Design notes: an 81-residue minibinder against a DUF4145 domain-containing protein

Target, DUF4145 domain-containing protein: MVSIEKYHGMRWVSSSSETIEFDGVISPERYLYFAKRDLSEMDGLRSLANAISNAKRSLHLQSELLSDALGIKSIITKGQISFPKRIAFLRECGVVGGMILNKLNSIRNAVEHDYVVPDATVVQDFIDVVDLFYSASDRLIRSFPSMADITYEYCSDNAPNVDVLLFPPGEGQIYLYSHQTDKTIREELREMDVDEWQKKYSIKFTPQHQEYYGWVRWLIKSHV
Starting binder: DLDSEIFKLMFFAKVALKIVKRSGGPEDAKELKKLLKELKKIKKKNRKGGGDDDDDEEIEKELKEILEKIREVLKKLIDDD

Computed backbone of the complex, before any changes:
């Protein structure tokens, strides 16, 4: 069992990152900008209704981009994935802290009612929470940590040596290569393709494994 | 898609380099380091701006050439054993 807690003094030696592609028309940042501009227009209920609608779109789209990149679709394969499930997943991955969750819950009733427009103070508070969420998570969209050469000072419990971590966006899989498998790989390289050997000779975690979240949290924190 | 192919090949190249450093000769390791640098350049060239034009097809050809070179290095290690 290759748990990250067994490795001490762990650091990146070098890394690669990817921009998470957004193929829609309006980005989460753009919706957030629109919400701020709508609130500043001071056009009564129209400005408030537009502001909160655009802030909601920003929040939901950002959470979709992040949770999809981190692999939520590998564990929820049927139907639409609800916003609460996406936020819970982002908390497990270390993207969203309890403070943002508490603020979202405290504003939830005022924001949930489609036919009730909250006053300007509530709309401003919601925009501020969405802004905090965006600011805390935007780096993962612009520069998703997809591969790392890693090193550590020592490991406990005779844990295997780990050299390279691969985290392809969207797959819900982390691959760890350990040099202990070198001899086996050499004996079988003759006709094996890249995908086959990677699946056979790397240690793999998915969101069903508790180890996944430990490695993901470390990777996210180290990427900053 | 193309980003996924580049990622898989970079991972393969890094693992191949570690294998060669431990069991191959220094000339094989130099070849793999060169190929890894080429892959990093291709990744930068694939700045999400290529799309579906001639640039994408050129990148695919380069990736296939690099994969074959990596396989040749690894096959030499097997044949020399």
């Amino acid at each position: 069992m290759v748990s990250i807690e067994k490795y001490h003094g762990m650091r990146w030696v070098s890394s690669s990152s990817e921009t998470i592609e957004f193929d829609g028309v309006i980005s989460p940042e753009r919706y957030l900008y629109f919400a701020k501009r709508d609130l500043s227009e001071m056009d009564g209920l129209r400005s408030l209704a537009n502001a909160i609608s655009n802030a909601k779109r920003s929040l939901h789209l950002q959470s979709e981009l992040l949770s999809d990149a981190l692999g939520i679709k590998s564990i929820i394969t049927k139907g639409q994935i609800s916003f609460p499930k996406r936020i819970a997943f982002l908390r497990e991955c270390g993207v969203v802290g309890g403070m943002i969750l508490n603020k979202l819950n405290s504003i939830r009733n005022a924001v949930e009612h489609d036919y009730v427009v909250p006053d300007a103070t509530v709309v401003q508070d919601f925009i501020d929470v969405v802004d905090l969420f965006y600011s805390a998570s935007d780096r993962l969209i612009r520069s998703f940590p997809s591969m790392a050469d890693i090193t550590y000072e020592y490991c406990s419990d005779n844990a295997p040596n780990v050299d390279v971590l691969l985290f392809p966006p969207g797959e819900g899989q982390i691959y760890l290569y350990s040099h202990q498998t070198d001899k086996t790989i050499r004996e079988e390289l003759r006709e094996m393709d890249v995908d086959e050997w990677q699946k056979k000779y790397s240690i793999k975690f998915t969101p069903q494994h508790q180890e996944y979240y430990g490695w993901v949290r470390w990777l996210i924190k180290s990427h900053v | 898609d193309l980003d996924s192919e580049i990622f898989k090949l970079m991972f393969f190249a890094k693992v191949a380099l570690k294998i060669v450093k431990r069991s191959g000769g220094p000339e094989d390791a130099k070849e793999l380091k060169k190929l890894l640098k080429e892959l990093k350049k291709i990744k930068k060239k694939n700045r999400k701006g290529g799309g579906d034009d001639d640039d994408d097809e050129e990148i695919e050809k380069e990736l296939k050439e690099i994969l074959e070179k990596i396989r040749e290095v690894l096959k030499k290690l097997i044949d020399d054993d």

Everything below, structures and outcomes alike, is computed; no binding has been measured in an assay.

1. As for Phe11Pro, the binder is predicted to end up binding worse. Phe11 sits in the binder's first helix, where its ring lies against the target's Val164, Leu166, Tyr175, Tyr177, Trp197 and Gln198. The model gives Pro11 no dependable position. Proline is smaller and fits poorly inside a helix, so the mutant probably loses both the hydrophobic contact and some local helical order. The starting binder remains the running best.

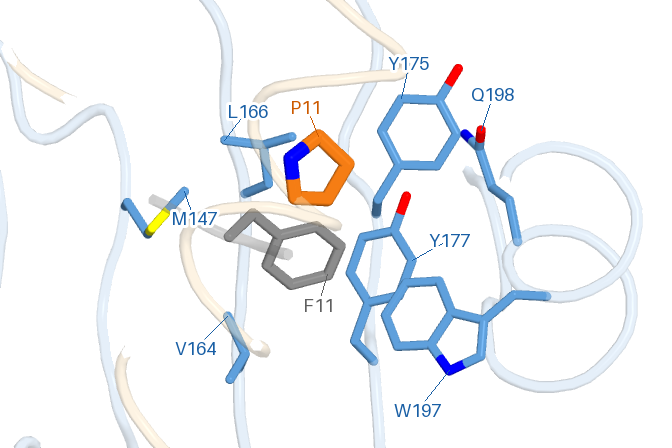
Close-up of Phe11Pro, with the old side chain in gray, the new one in orange and target residues, including Val164, Leu166, Tyr175, Tyr177 and Trp197, in blue. In every panel, a dashed line is a polar contact in that particular model; the text follows the consensus of the predictions, so the two can differ.

2. With Lys48Arg in place, the binder is predicted to match the running best. Residue 48 is in the binder's second helix, and its lysine holds no lasting contact with the target. The arginine is not placed reliably either. The substitution keeps the positive charge at a position that seems to contribute little, which would fit the flat result. It is not carried forward.

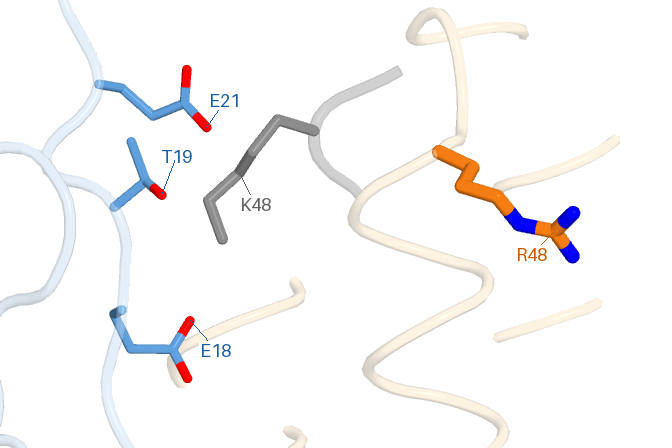
Close-up of Lys48Arg, the mutant laid onto the earlier design's pose, with the target's Glu18, Thr19 and Glu21.

3. Following Phe7Asn, the binder–target complex shows unchanged predicted binding. Phe7, near the start of the first helix, rests on the target's Glu18 and Ser146. Asn7 leaves both, touching the target's Pro168 instead and hydrogen-bonding to its Glu171. A polar contact seems to have replaced a greasy one at roughly equal value. The running best keeps Phe7.

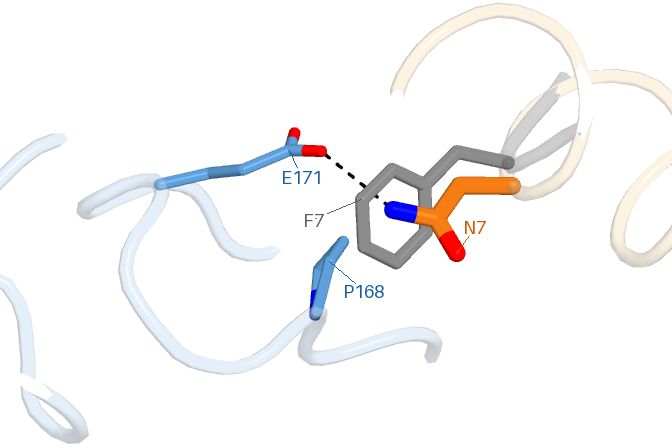
Close-up of Phe7Asn, the old binder laid onto the new pose, with the target's Pro168 and Glu171.

4. The Arg71Asn mutant is predicted to engage the target as strongly as the running best does. Arg71, in the binder's third helix, only grazes the target's Met192, Asp193 and Val194; the shorter Asn71 makes similarly light contact with the target's Arg190 and Glu191. Elsewhere, the binder's Lys8 gains contact with the target's Gln198, and Phe11 with Ser202. Little contact is at stake at position 71 itself, which may be why nothing shifts. Arg71 stays.

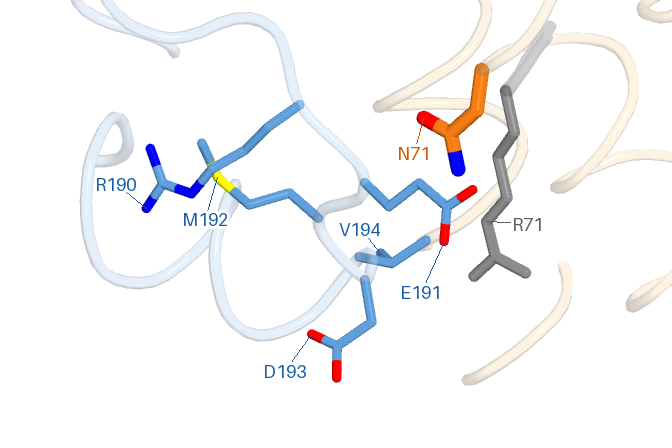
Close-up of Arg71Asn, with the target's Arg190, Glu191, Met192, Asp193 and Val194.

5. Carrying Phe12Lys, the binder is, in relation to the running best, impaired in predicted binding. Phe12 is a first-helix residue whose ring sits against the target's Val194 and Trp197. Lys12 has no settled place in the model. A charged side chain is a poor partner for these two hydrophobic residues, which likely accounts for the loss. Phe12 is retained.

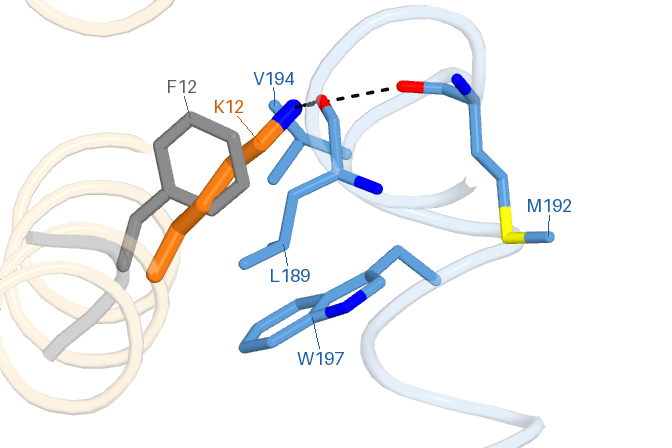
Close-up of Phe12Lys, with the target's Leu189, Met192, Val194 and Trp197.

6. With Phe12Arg, this binder is predicted to grip the target worse. The starting contacts are the same, Phe12 against the target's Val194 and Trp197, and the arginine, like any side chain the model cannot place, offers no clear replacement for them. Here too a positive charge stands where a hydrophobic ring was, and that mismatch is the probable cause. The running best is unchanged.

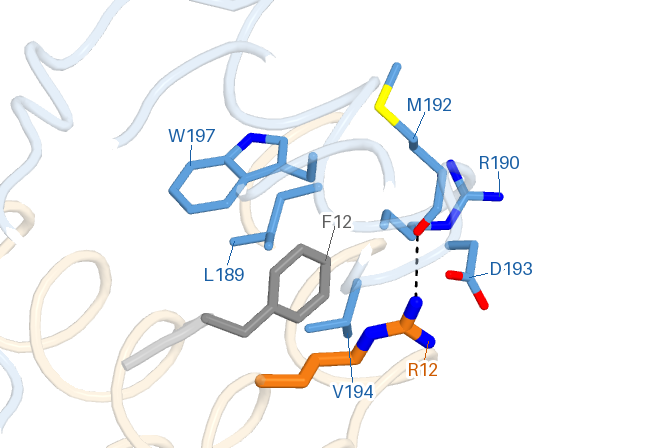
Close-up of Phe12Arg, with the target's Leu189, Arg190, Met192, Asp193, Val194 and Trp197.

7. As for Phe11Leu, the binder is predicted to end up binding worse. Phe11 touches the target's Val164, Leu166, Tyr175, Tyr177, Trp197 and Gln198, whereas the position of Leu11 is uncertain. Leucine is hydrophobic too, so greasiness alone does not seem to satisfy this site. The contacts do not settle what else is missing. Phe11 remains in the running best.

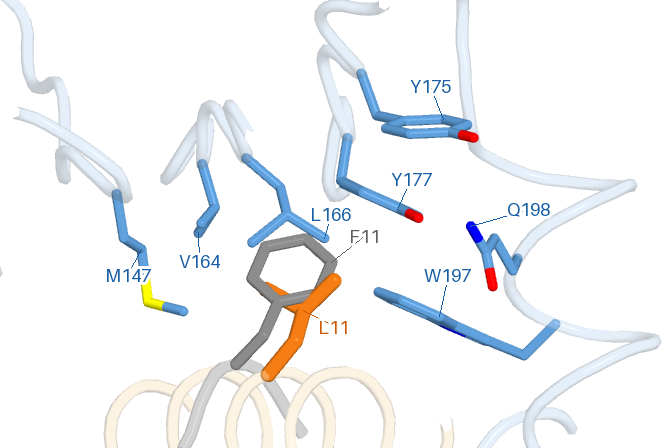
Close-up of Phe11Leu, with the target's Met147, Val164, Leu166, Tyr175, Tyr177, Trp197 and Gln198.

8. With Arg47Lys in place, the binder is predicted to outperform the running best. Arg47, in the second helix, has no lasting contact with the target. Lys47 forms a salt bridge with the target's Glu18. Both side chains are positively charged, so charge alone cannot explain the gain; the new ion pair is the likeliest contributor. The substitution is carried forward, and the running best now has Lys47.

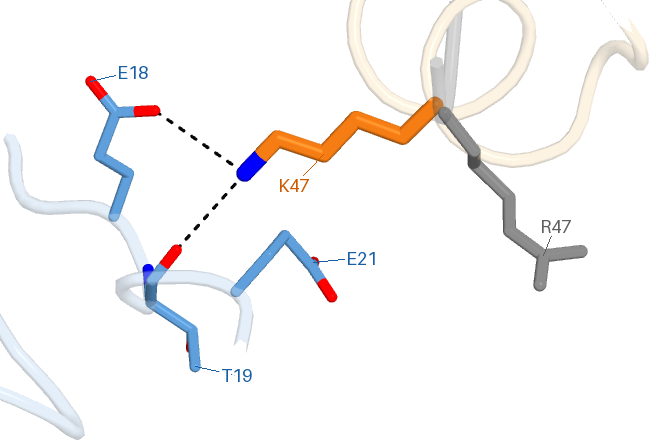
Close-up of Arg47Lys, the old binder laid onto the new pose, with the target's Glu18, Thr19 and Glu21.

9. Following Lys43Arg, the binder–target complex shows impaired predicted binding. Lys43, also in the second helix, lies along the target's Glu18 and forms a salt bridge with it. Arg43 keeps the charge, yet the model shows no trustworthy contact for it. Arginine is bulkier and may not fit as well beside Glu18, though the contacts do not prove this. Lys43 is kept.

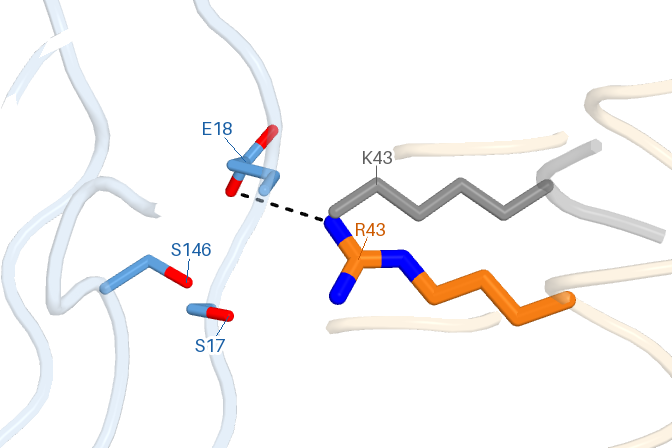
Close-up of Lys43Arg, with the target's Ser17, Glu18 and Ser146.

10. The Ile19Ala mutant is predicted to engage the target less strongly than the running best does. Ile19, in the first helix, rests against the target's Arg186. Ala19 is not confidently posed. With most of the side chain removed, the mutant probably has too little surface left to cover that part of the target. Ile19 stays.

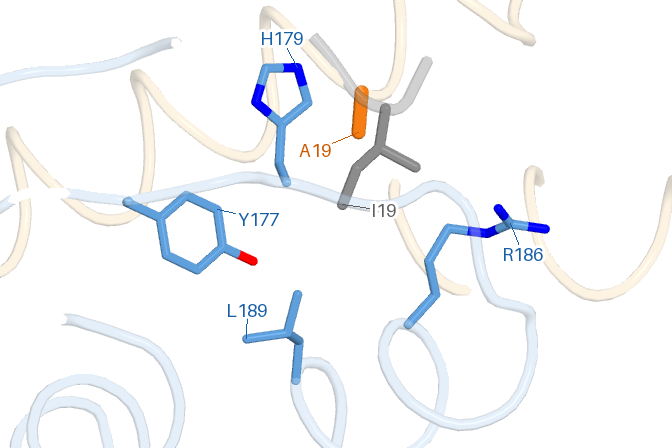
Close-up of Ile19Ala, with the target's Tyr177, His179, Arg186 and Leu189.

11. Carrying Lys18Arg, the binder is, in relation to the running best, impaired in predicted binding. Lys18, in the first helix, touches the target's Asp149, Asp163 and Val164, and its side chain hydrogen-bonds to the backbone of Asp163. No such arrangement can be read with confidence for Arg18. The charge is preserved, so the larger arginine head may simply suit this spot less well. Lys18 is retained.

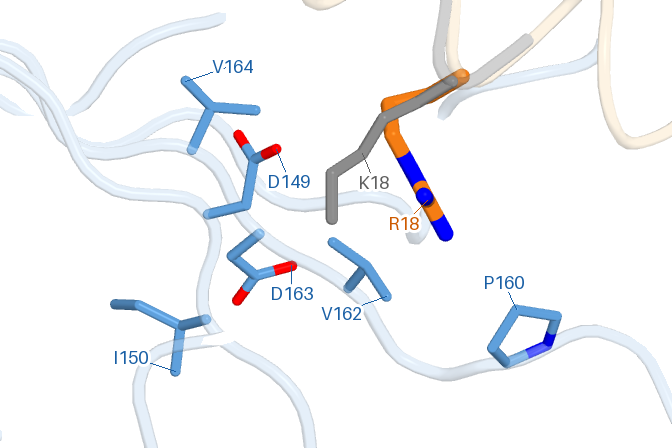
Close-up of Lys18Arg, with the target's Asp149, Ile150, Pro160, Val162, Asp163 and Val164.

12. With Lys8Tyr, this binder is predicted to grip the target far worse. Lys8, near the start of the first helix, forms a salt bridge with the target's Asp195. Tyr8 is neutral and cannot, and the model finds no firm position for its ring. Losing the opposite charge beside Asp195 is the likely reason for the large drop. The running best keeps Lys8.

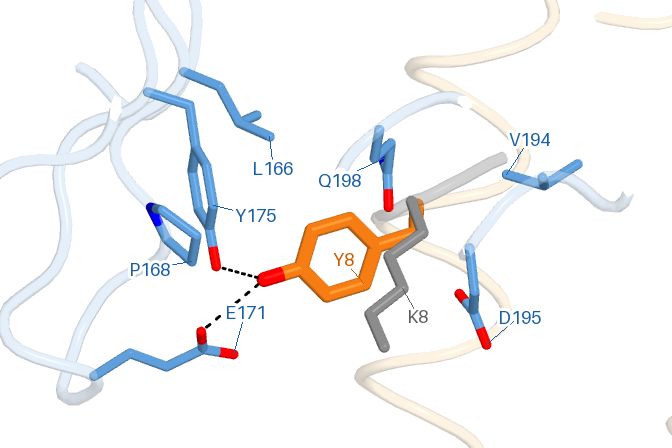
Close-up of Lys8Tyr, with the target's Leu166, Pro168, Glu171, Tyr175, Val194, Asp195 and Gln198.

13. As for Lys43Ala, the binder is predicted to end up binding far worse. Lys43 again starts out beside the target's Glu18, joined to it by a salt bridge. Ala43 has neither the charge nor the length to reach it, and no reliable contact takes its place. The lost ion pair probably explains much of the fall. Lys43 remains.

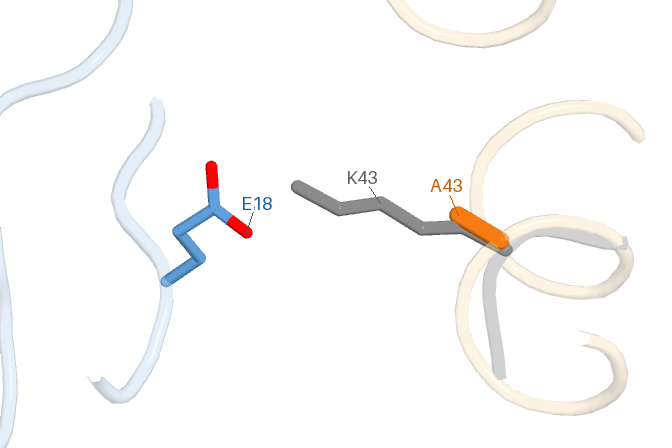
Close-up of Lys43Ala, the mutant laid onto the earlier design's pose, with the target's Glu18.

14. With Phe7Tyr in place, the binder is predicted to outperform the running best. Phe7 now lies against the target's Glu18, Ser146 and Pro169. Tyr7 leaves Ser146 but keeps the other two, adds the target's Leu166 and Pro168, and hydrogen-bonds to Glu18. Elsewhere, the binder's Val15 loses its contact with the target's Val164. Tyrosine keeps the aromatic ring and adds a polar hydroxyl, a combination that plausibly suits this mixed surface. The substitution is carried forward alongside Lys47.

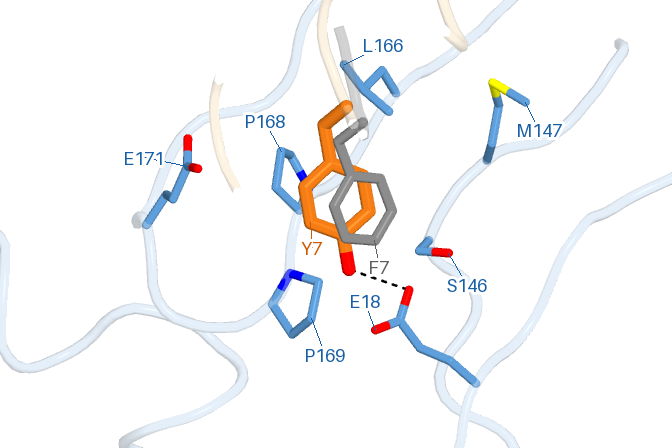
Close-up of Phe7Tyr, with the target's Glu18, Ser146, Met147, Leu166, Pro168, Pro169 and Glu171.

15. Following Met10Trp, the binder–target complex shows unchanged predicted binding. Met10, in the first helix, touches the target's Met147. Trp10 keeps that contact and reaches the target's Ser16 as well. The extra contact brings no predicted benefit, and the contacts do not show what offsets it. Met10 stays in the running best.

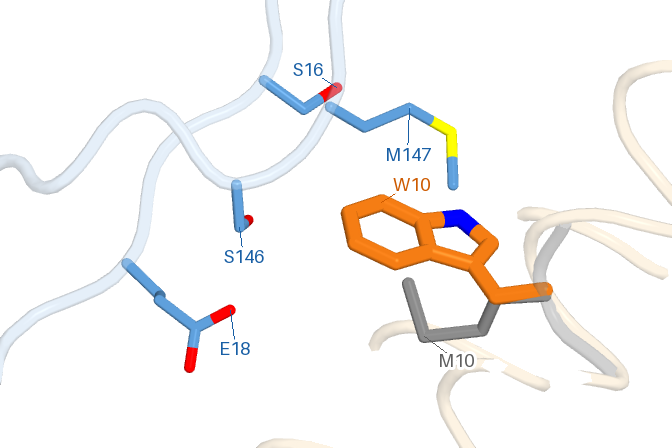
Close-up of Met10Trp, with the target's Ser16, Glu18, Ser146 and Met147.

16. The Phe12Ile mutant is predicted to engage the target less strongly than the running best does. Phe12 here touches the target's Leu189, Val194 and Trp197; Ile12 keeps the first two but loses Trp197. Elsewhere, the binder's Ile19 gains the target's Asp182 and Leu77 gains Arg186, while Arg71 loses Arg190. Isoleucine is hydrophobic but has no ring, so the missing contact with Trp197 is the probable weakness. Phe12 is kept.

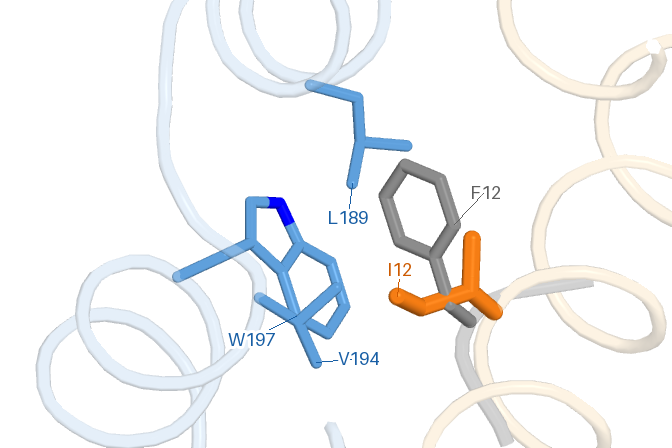
Close-up of Phe12Ile, with the target's Leu189, Val194 and Trp197.

17. Carrying Phe11Met, the binder is, in relation to the running best, far improved in predicted binding. Phe11 touches the target's Val164, Leu166, Tyr175, Tyr177, Trp197, Gln198 and Ser202. Met11 keeps the first four, adds Leu176 and gives up the last three. Around it, the binder's Lys8 gains the target's Gln198, Lys14 gains Ser15 and Val15 gains Val164, while Lys18 loses Asp163 and Val164 and Lys75 loses Arg190. Methionine's slim, flexible chain may settle better among these hydrophobic residues, but the contacts alone do not account for so large a gain. The substitution is carried forward.

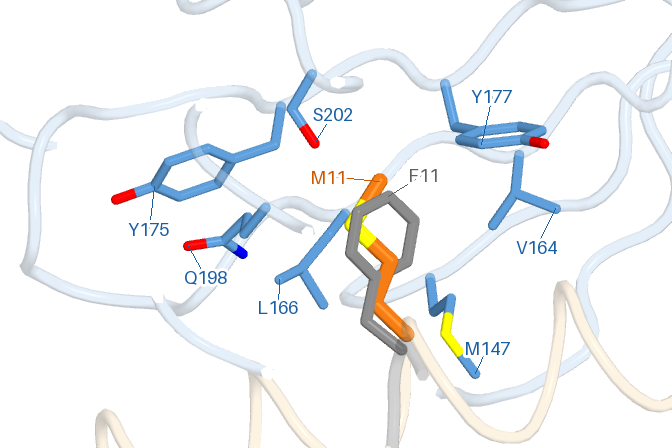
Close-up of Phe11Met, with the target's Met147, Val164, Leu166, Tyr175, Tyr177, Gln198 and Ser202.

The overall best is this last mutant, which combines Arg47Lys, Phe7Tyr and Phe11Met and is predicted to bind far better than the starting binder.

Final binder: DLDSEIYKLMMFAKVALKIVKRSGGPEDAKELKKLLKELKKIKKKNKKGGGDDDDDEEIEKELKEILEKIREVLKKLIDDD

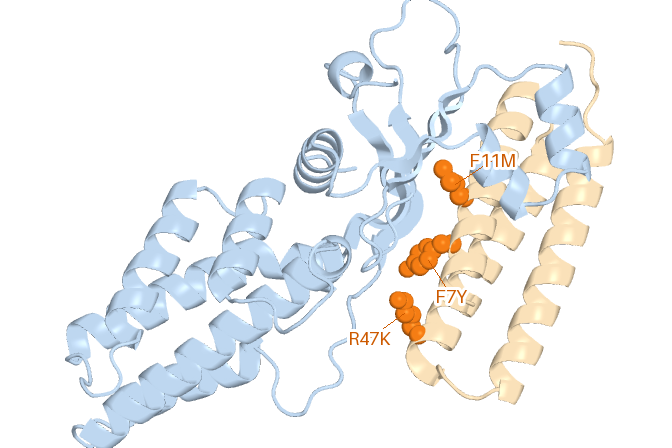
The whole final complex, with the target in pale blue, the binder in pale orange and the side chains that differ from the start as orange spheres.

What this target wants from a binder

The predictions favor a first helix that carries most of the interface, with hydrophobic and positively charged side chains each matched to their own part of the target. Position 11 faces the target's Val164, Leu166, Tyr175 and Tyr177 and favors methionine; phenylalanine is workable, while proline and leucine fare worse. Leucine was tried before the other two gains were in place, so its comparison with methionine is indirect. Position 12 needs an aromatic ring against the target's Val194 and Trp197: lysine, arginine and isoleucine all lose ground. Position 7 does best with tyrosine, which combines ring contacts with a hydrogen bond to the target's Glu18. Position 19 wants more bulk than alanine offers.

The target's acidic residues call for lysine in particular. Lys8 pairs with Asp195 and Lys43 with Glu18, and replacing either with a neutral residue is predicted to be very costly. At positions 18 and 43, arginine is a poor stand-in despite its charge. Lysine is also favored at position 47, but its salt bridge with Glu18 is absent from the final model's contacts, so the reason is less secure.

Positions 10, 48 and 71 tolerate the single substitutions tried there. What to avoid is charge facing Val194 and Trp197, a helix-breaking proline at position 11, and the loss of lysines that face acidic residues.